Mutations in a nanobody designed against a DUF4160 domain-containing protein

Target, a DUF4160 domain-containing protein from Bacteroidota: MPLYELIDGIKINVYSNDHLPPHIHALYNEYEAVVSITDKKVIRGLLPIPQLKKVKEIITGNEDDLLALFKALNPQIKNL

Starting nanobody: QVQLVESGGGVVQTGDSLMLSCTVSGHTVSDIDMGWFRQTPRKQREFVAAILRVGGVTIYGNSVKGRFTVSRDNAKNMVYLRMNSLKPEDTAVYFCAVGAKGRFFSMKSSRWDYWGQGTQVTVSS

Predicted structure:
């Protein structure tokens, strides 16, 4: 079951049974992007520029929490 | 109306074990993230452990990983912190806390909505 936070109309999910690199899913209206927690780059999908900027700010401000959460939800991933 | 009451604190010796309890009213412990923090004088509250609503996933602070275990009892609506191999640096007031609904997990104490009054743990050398 994905964990969820809603900030400024942007949903941020971290899923279990997922894969490296550590990432979040950001949803805004019809858009979805998968964004790396560590380097903040878009792995897949897209968001409008203002929302992507906000997502990167959220990741930067919460990187340790997001990494801890990703690791806890994905214990099958070794060396994380 | 949410209330949290910690219990089980006390004075113990280095190497001892101790179990803290948190009784929760006003929320169902399986529906929310529950956390333990600790505080010493002159310092901010330090994250200790959490048990998440999703699958009962547990997260630990680096200083307690491998020594402490967080758990919950849904039937009693209680959360526990089992503390093994206690050290003098574990001396603190321990608080249980309720995580904010609609926000993801955080180790920052400012991101937790409700707090108990705390229970003192003192570890003698």
């Amino acid at each position: 079951m994905p964990l969820y936070e809603l900030i400024d109309g942007i949903k941020i999910n971290v899923y279990s049974n997922d894969h490296l690199p550590p990432h979040i899913h950001a949803l805004y209206n019809e858009y979805e992007a998968v964004v790396s927690i560590t380097d903040k780059k878009v792995i897949r999908g897209l968001l409008p520029i203002p929302q992507l900027k906000k997502v990167k700010e959220i990741i930067t401000g919460n990187e340790d929490d997001l990494l801890a959460l990703f690791k806890a939800l994905n214990p099958q991933i070794k060396n994380l | 109306q949410v209330q949290l009451v910690e219990s089980g604190g006390g004075v113990v010796q280095t190497g001892d074990s101790l179990m803290l309890s948190c009784t929760v009213s006003g929320h169902t412990v399986s529906d929310i993230d529950m956390g333990w923090f600790r505080q010493t004088p002159r310092k901010q509250r330090e994250f200790v452990a959490a048990i998440l609503r999703v699958g009962g996933v547990t997260i630990y602070g680096n200083s307690v990983k491998g020594r402490f275990t967080v758990s919950r009892d849904n039937a009693k609506n209680m959360v526990y912190l089992r503390m093994n191999s206690l050290k003098p640096e574990d001396t603190a007031v321990y608080f249980c806390a309720v995580g904010a609904k609609g926000r993801f997990f955080s180790m920052k104490s400012s991101r937790w909505d409700y707090w108990g009054q705390g229970t003192q743990v003192t570890v003698s050398s």

The site comprised the target's N-terminal segment, including a strand at Tyr4 and Glu5, and a helical surface from Gly61 to Leu73. The binder's CDR3 loop spanned the two, while CDR2 rested against target Met1, Leu3 and Ala72. Numbering is sequential along each chain and follows no antibody scheme. All structures and binding effects were inferred by computation, not observed. Each trial mutated the incumbent, the best design up to that point.

Trial 1 made Arg53Trp/Phe105Lys. Binder Arg53 had no lasting target contact, and Phe105 only grazed target Asp65 and Ala68. The resulting complex was predicted to be looser than the incumbent's. The binder shifted, neither new residue settled on the target, and binder Arg111 lost its hydrogen bond to target Asn62. A positive charge near the acidic Asp65 apparently did not ensure a salt bridge.

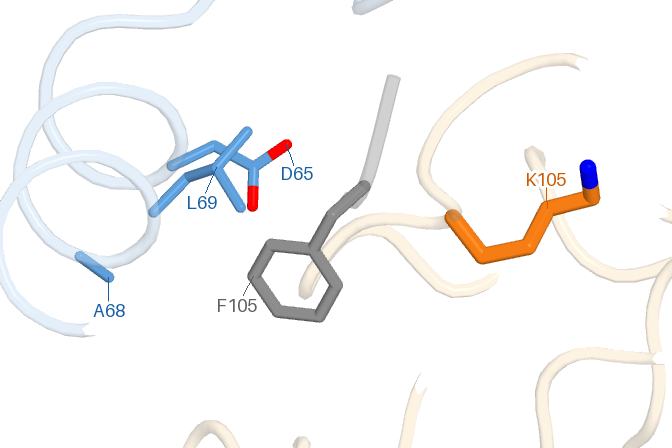
Phe105Lys, with the old side chain in gray, the new one in orange, and target Asp65, Ala68 and Leu69 in blue. In every panel, a dashed line is a polar contact in that particular model; the discussion ignores those that don't recur across predictions.

Trial 2, Val57Met/Phe105Tyr, changed the same phenylalanine and a valine lying against target Ala72. With these mutations, the binder was expected to bind less avidly. Met57 reached target Leu73 instead, while Tyr105 met Leu69 and hydrogen-bonded to the Asp65 backbone. Other contacts were both gained and lost, leaving no clear explanation.

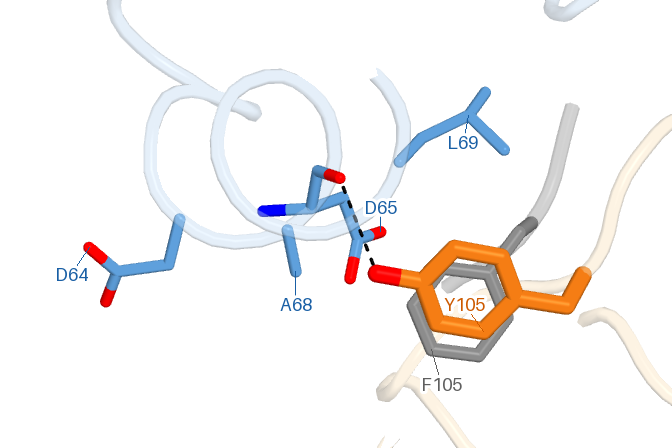
Phe105Tyr beside target Asp64, Asp65, Ala68 and Leu69.

Trial 3 tested Phe105Arg/Lys108Ala, replacing the lightly engaged ring and a lysine hydrogen-bonded to target Asn62 and the Gly61 backbone. Introducing the pair greatly decreased predicted affinity, and the binder could not be placed reliably. Alanine cannot reproduce the lysine's bonds, although the arginine may also have contributed.

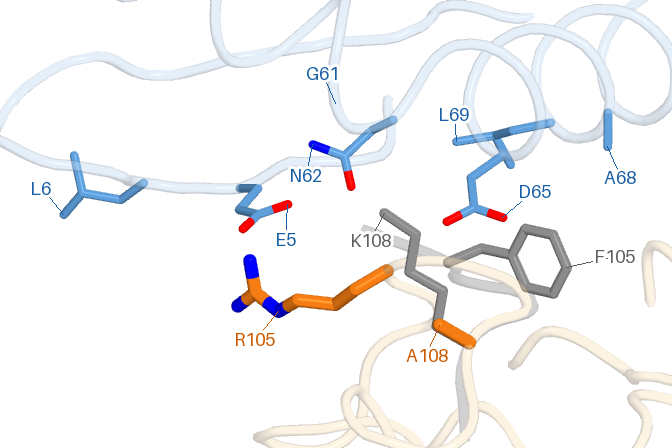
Phe105Arg/Lys108Ala laid onto the earlier pose, near target Gly61, Asn62, Asp65 and Ala68.

Trial 4 made Phe104Ile/Ser106Pro. Binder Phe104 lay against target Glu5, Asn62 and Leu66, with a backbone hydrogen bond to Glu5, and Ser106 hydrogen-bonded to target Asp65. This variant was modelled as binding more loosely. Ile104 reached a hydrophobic patch of target Leu3, Tyr4, Ile12 and Leu69, but Pro106 hardly met Asp65. Proline donates no hydrogen bond and constrains the backbone, which may have outweighed the new packing.

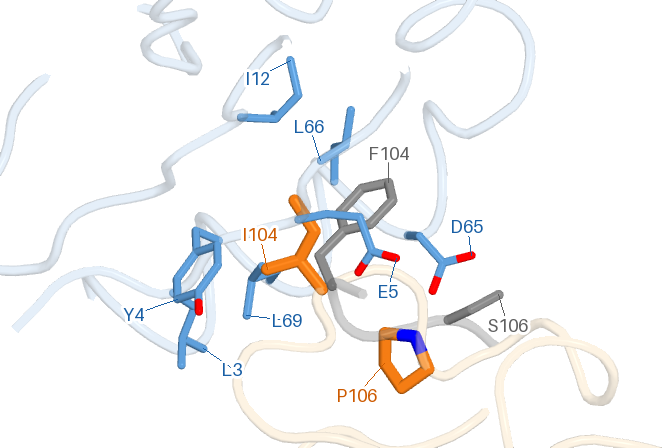
Phe104Ile/Ser106Pro with target Leu3, Tyr4, Glu5, Ile12, Asp65 and Leu69.

Trial 5, Thr58Tyr/Phe104Ile, paired the same isoleucine with a mutation at a threonine that skimmed target Ala72. Predicted affinity seemed about the same as the incumbent's, and the starting design was retained. Tyr58 stayed peripheral, while Ile104 contacted target Leu3, Tyr4 and Leu69 and bonded backbone to backbone with Leu3. This suggested that proline had been the liability in trial 4.

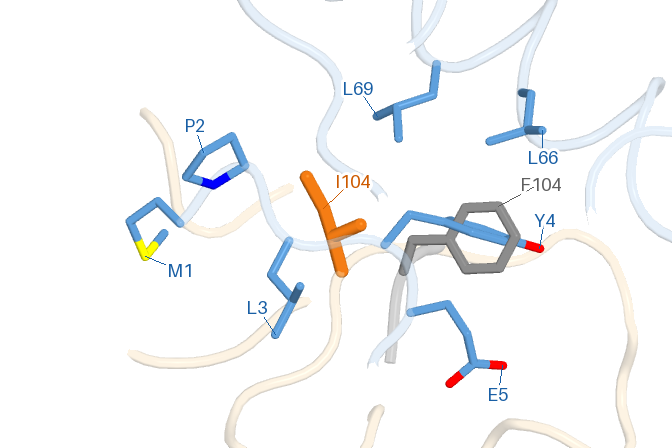
Phe104Ile among target Leu3, Tyr4, Glu5, Leu66 and Leu69.

Trial 6 made Gly102Phe/Ser106Ala, at a glycine just within reach of target Glu5 and the serine bonded to target Asp65. Carrying both, the modelled complex appeared less stable. Phe102 lay against target Leu3, and Ala106 bonded to Asp65 through its backbone. Binder Ile59 and Arg111 let go of target Ala72 and Asn62, respectively, perhaps because the added ring disturbed the fit.

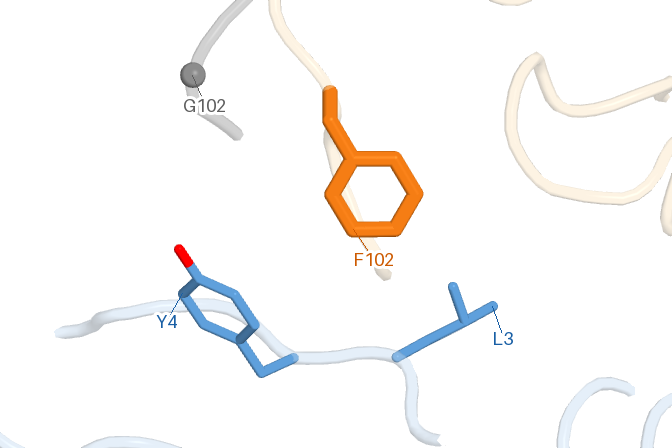
Gly102Phe near target Leu3 and Tyr4, with the old binder laid onto the new pose.

Trial 7, Met34Val/Phe104Val/Ser106Thr, altered a noncontacting methionine and the residues bonded to target Glu5 and Asp65. The complex was computed to be looser than the incumbent's. Val34 remained off the interface and Thr106 kept the Asp65 bond, but Val104 touched only target Pro2 and Leu3. Valine may have been too short to reach the helical surface as well.

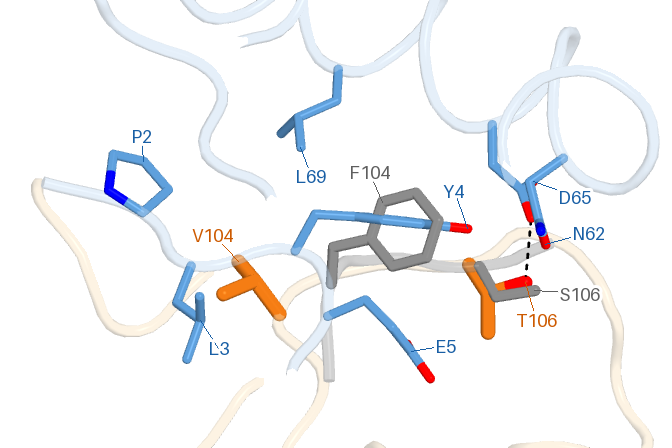
Phe104Val/Ser106Thr with target Pro2, Leu3, Glu5, Asn62 and Asp65.

Trial 8 tested Val57Leu/Ser106Lys, at positions contacting target Ala72 and Asp65, respectively. The binder was expected to bind far less avidly, and no dependable arrangement emerged. Despite a charge complementary to Asp65, lysine may have been too long for the serine's place, though the leucine's effect was not separated.

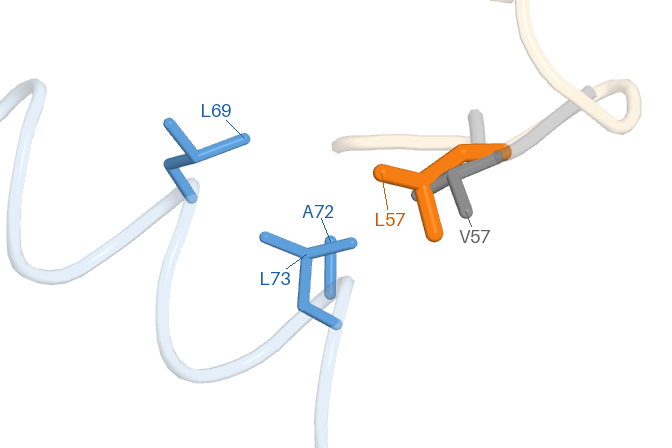
Val57Leu beside target Leu69, Ala72 and Leu73.

Trial 9, Phe104Pro/Phe105Leu, replaced adjacent aromatic residues, the first backbone-bonded to target Glu5 and the second brushing the helical surface. These mutations sharply reduced predicted affinity and left the binding geometry uncertain. Proline lacks an amide hydrogen and plausibly disrupted backbone bonding to the target's strand.

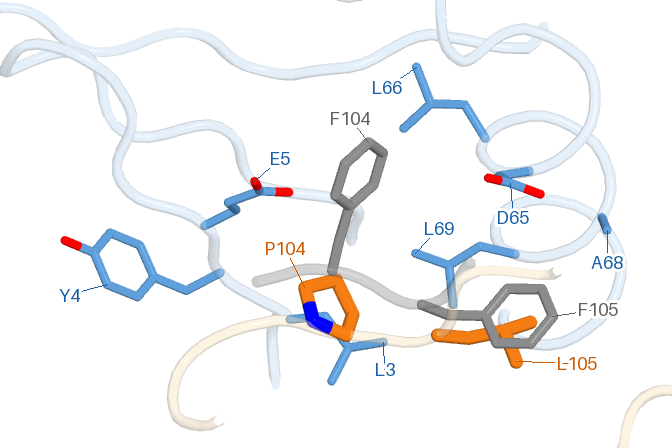
Phe104Pro/Phe105Leu laid onto the earlier pose, near target Leu3, Tyr4, Glu5, Asp65 and Leu69.

Trial 10 made Arg103Leu/Arg111Ala. Binder Arg103 leaned on target Glu5, and Arg111 hydrogen-bonded to target Asn62. Modelled binding was much looser, with no trustworthy placement. Removing two positive charges probably suited this acidic site poorly.

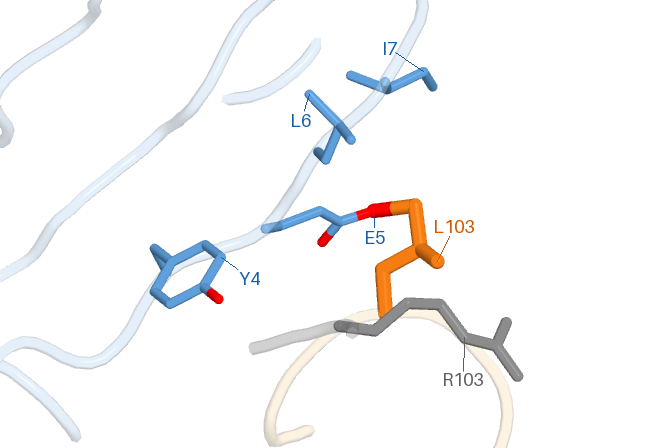
Arg103Leu alongside target Tyr4, Glu5, Leu6 and Ile7.

Trial 11 made Met107Lys/Lys108Tyr. Binder Met107 rested on target Asp64 and Ala68 and bonded through its backbone to Asp65, while Lys108 held target Gly61 and Asn62. The variant's computed affinity was far below the incumbent's, and its contacts could not be assigned. As in trial 3, losing Lys108 was a possible but unisolated cause.

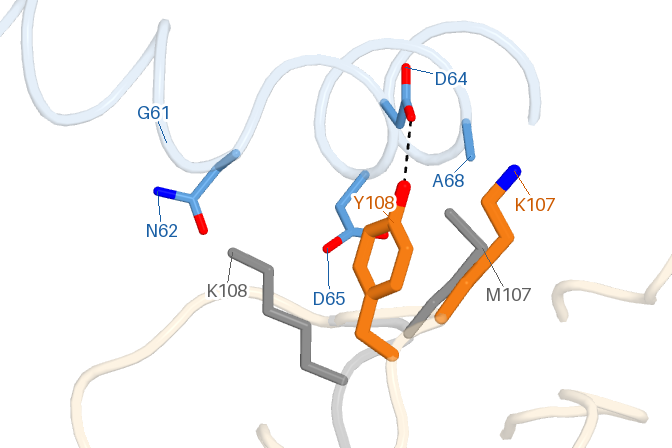
Met107Lys/Lys108Tyr with target Gly61, Asn62, Asp64, Asp65 and Ala68.

Trial 12, Phe104Leu/Met107Ser, replaced the ring beside target Glu5, Asn62 and Leu66 and the methionine over target Asp64 and Ala68. The predicted complex appeared more stable, and this variant became the incumbent. Leu104 kept the Glu5 bond and nestled among target Leu3, Tyr4, Ile12 and Leu69. Ser107 bonded to target Asp65 through both backbone and side chain, and binder Phe105 settled against that aspartate. Better hydrophobic fit and the added polar bond could each have helped.

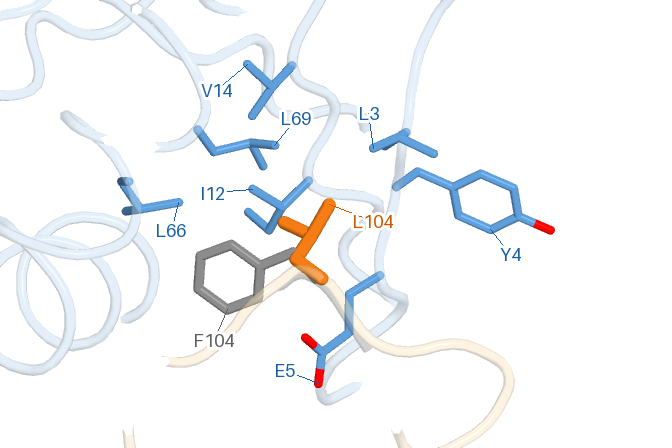
Phe104Leu among target Leu3, Tyr4, Glu5, Ile12, Val14 and Leu69.

Trial 13 tested Leu104Phe/Phe105Arg, reverting the leucine in the hydrophobic patch and replacing the ring on target Asp65. The complex was predicted to be far looser than the incumbent's and had no reliable structure. Every variant with a positive charge at binder position 105 had fared worse, suggesting a poor match there, though always alongside another mutation.

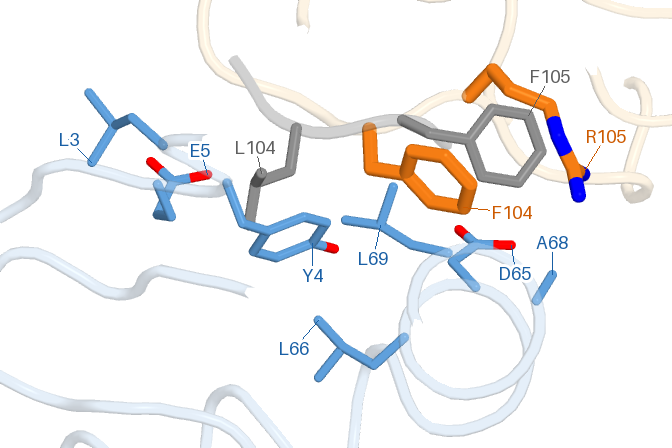
Leu104Phe/Phe105Arg with target Leu3, Tyr4, Asp65, Ala68 and Leu69.

Trial 14 made Gly56Asp/Gly102Asn. Binder Gly56 had no persistent contact, and Gly102 skirted target Tyr4, Glu5 and Leu6. With both mutations, the binder was expected to bind more avidly, and both were carried forward. Neither new residue engaged the target more closely, although binder Lys108 regained a hydrogen bond to target Asn62. Replacing glycines may have stiffened the loops, but the contacts explained little.

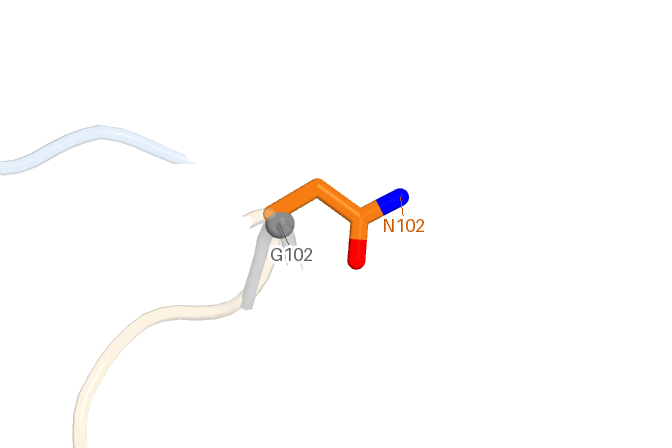
Gly102Asn, with no target residue near enough to be drawn.

Trial 15, Val57Gly/Asn102Gly, removed a side chain now touching target Ala72 and Leu73 and reverted the peripheral asparagine. This left predicted affinity essentially unchanged, so the incumbent stood. The binder shifted and Gly57 made no lasting contact. However, binder Arg103 formed a salt bridge with target Glu5 and Leu104 bonded to the target's Leu3 backbone, possibly compensating.

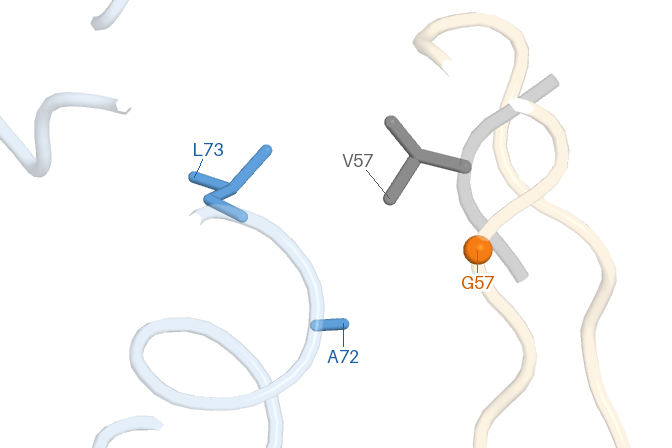
Val57Gly beside target Ala72 and Leu73.

Trial 16 made Leu104Val/Phe105Leu/Arg111Ile. In the incumbent, Leu104 occupied the hydrophobic patch, Phe105 lay on target Asp65, and Arg111 formed a salt bridge with target Glu5. The variant was modelled as binding much more loosely, without a credible docking position. Shrinking two packing residues while deleting a charge pair probably removed too much support.

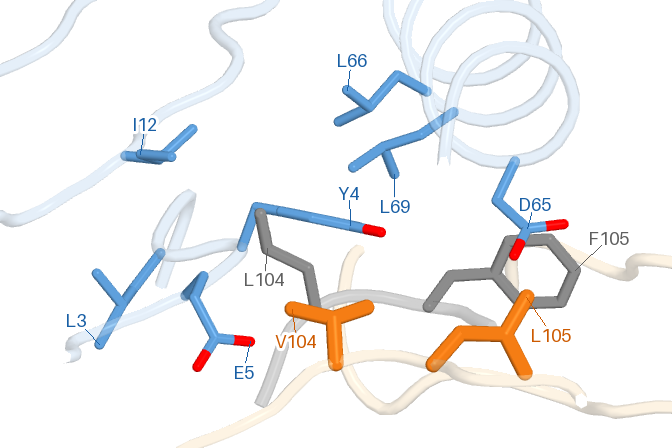
Leu104Val/Phe105Leu with target Leu3, Tyr4, Glu5, Ile12, Asp65 and Leu69.

Trial 17 tested Ile32Val/Phe105Trp/Ser106Gly. Binder Ile32 lay outside the interface, while Phe105 pressed on target Asp65 and Ser106 hydrogen-bonded to it. Predicted affinity was higher, and the variant replaced the incumbent. Trp105 spread over target Asp65, Ala68 and Leu69, Gly106 gave up the hydrogen bond, and Val32 made no steady contact. The Arg103 salt bridge and Leu104 backbone bond seen in trial 15 also formed. The larger ring probably covered the helix better, perhaps with glycine making room, but no mutation was tested alone.

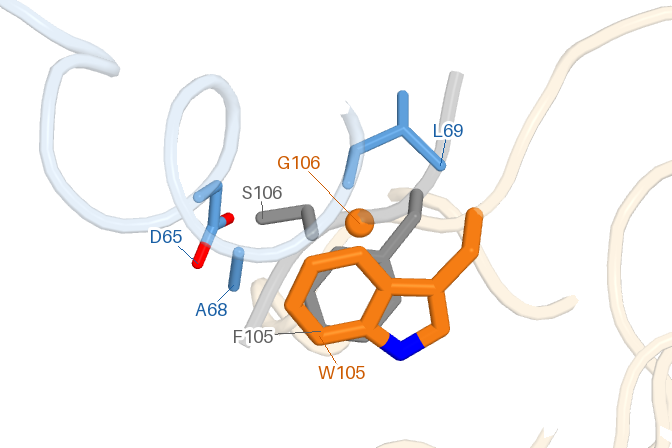
Phe105Trp/Ser106Gly against target Asp65, Ala68 and Leu69.

Trial 18, Val57Met/Arg103Ile/Leu104Val, changed the binder's contact with target Ala72, a salt bridge to Glu5, and its residue in the hydrophobic patch. Carrying these mutations, the computed complex appeared far less stable, and its geometry was unresolved. Lost charge and shorter reach were plausible causes, echoing trial 16.

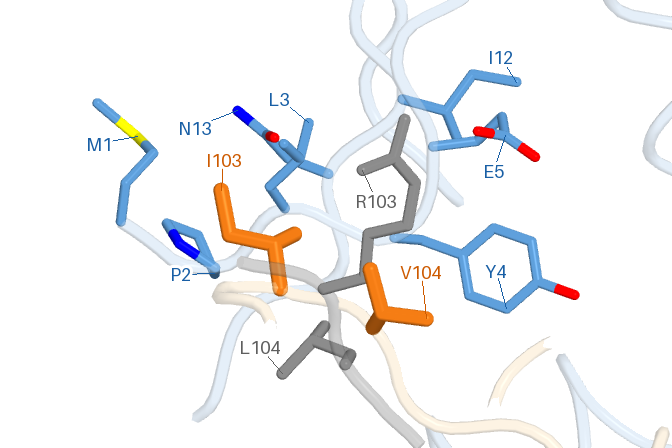
Arg103Ile/Leu104Val laid onto the earlier pose, near target Pro2, Leu3, Tyr4, Glu5 and Ile12.

The best design came from trial 17 and was predicted to bind far better than the starting nanobody. It carried Ile32Val/Gly56Asp/Gly102Asn/Phe104Leu/Phe105Trp/Ser106Gly/Met107Ser.

Final nanobody: QVQLVESGGGVVQTGDSLMLSCTVSGHTVSDVDMGWFRQTPRKQREFVAAILRVGDVTIYGNSVKGRFTVSRDNAKNMVYLRMNSLKPEDTAVYFCAVGAKNRLWGSKSSRWDYWGQGTQVTVSS

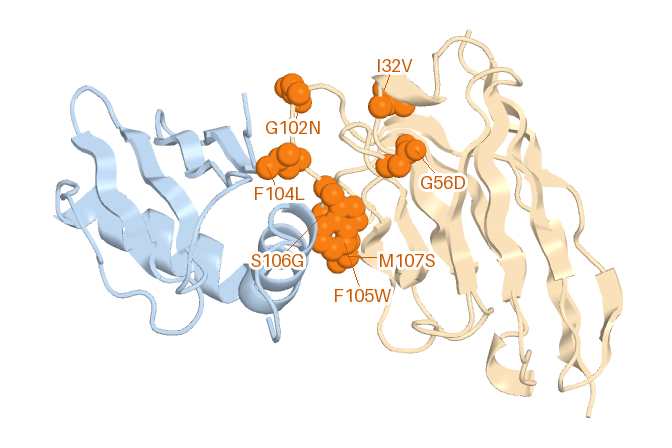
The whole final complex, with the target in pale blue, the binder in pale orange, and side chains differing from the start as orange spheres.

Overall, the predictions favored a CDR3 that bridged the target's N-terminal segment and helical surface with two hydrophobic residues. Leucine at binder position 104 fitted among target Pro2, Leu3, Tyr4, Val14 and Leu69 while bonding to the Leu3 backbone, and tryptophan at 105 covered target Asp65, Ala68 and Leu69. Small residues were favored next to them: glycine at 106, and serine at 107 to bond with target Asp65. Positive side chains flanked this core, with binder Arg103 and Arg111 pairing with target Glu5 and Lys108 bonding to target Asn62. In CDR2, aliphatic Val57 and Ile59 rested on target Ala72.

Because mutations always came in groups, individual preferences remained inferences. Within that limit, the predictions argued against valine or proline at binder position 104, a positive charge or leucine at 105, proline or a long side chain at 106, and side chains longer than valine at 57. Every variant that removed the positive charge at 103, 108 or 111 was predicted to bind far more weakly.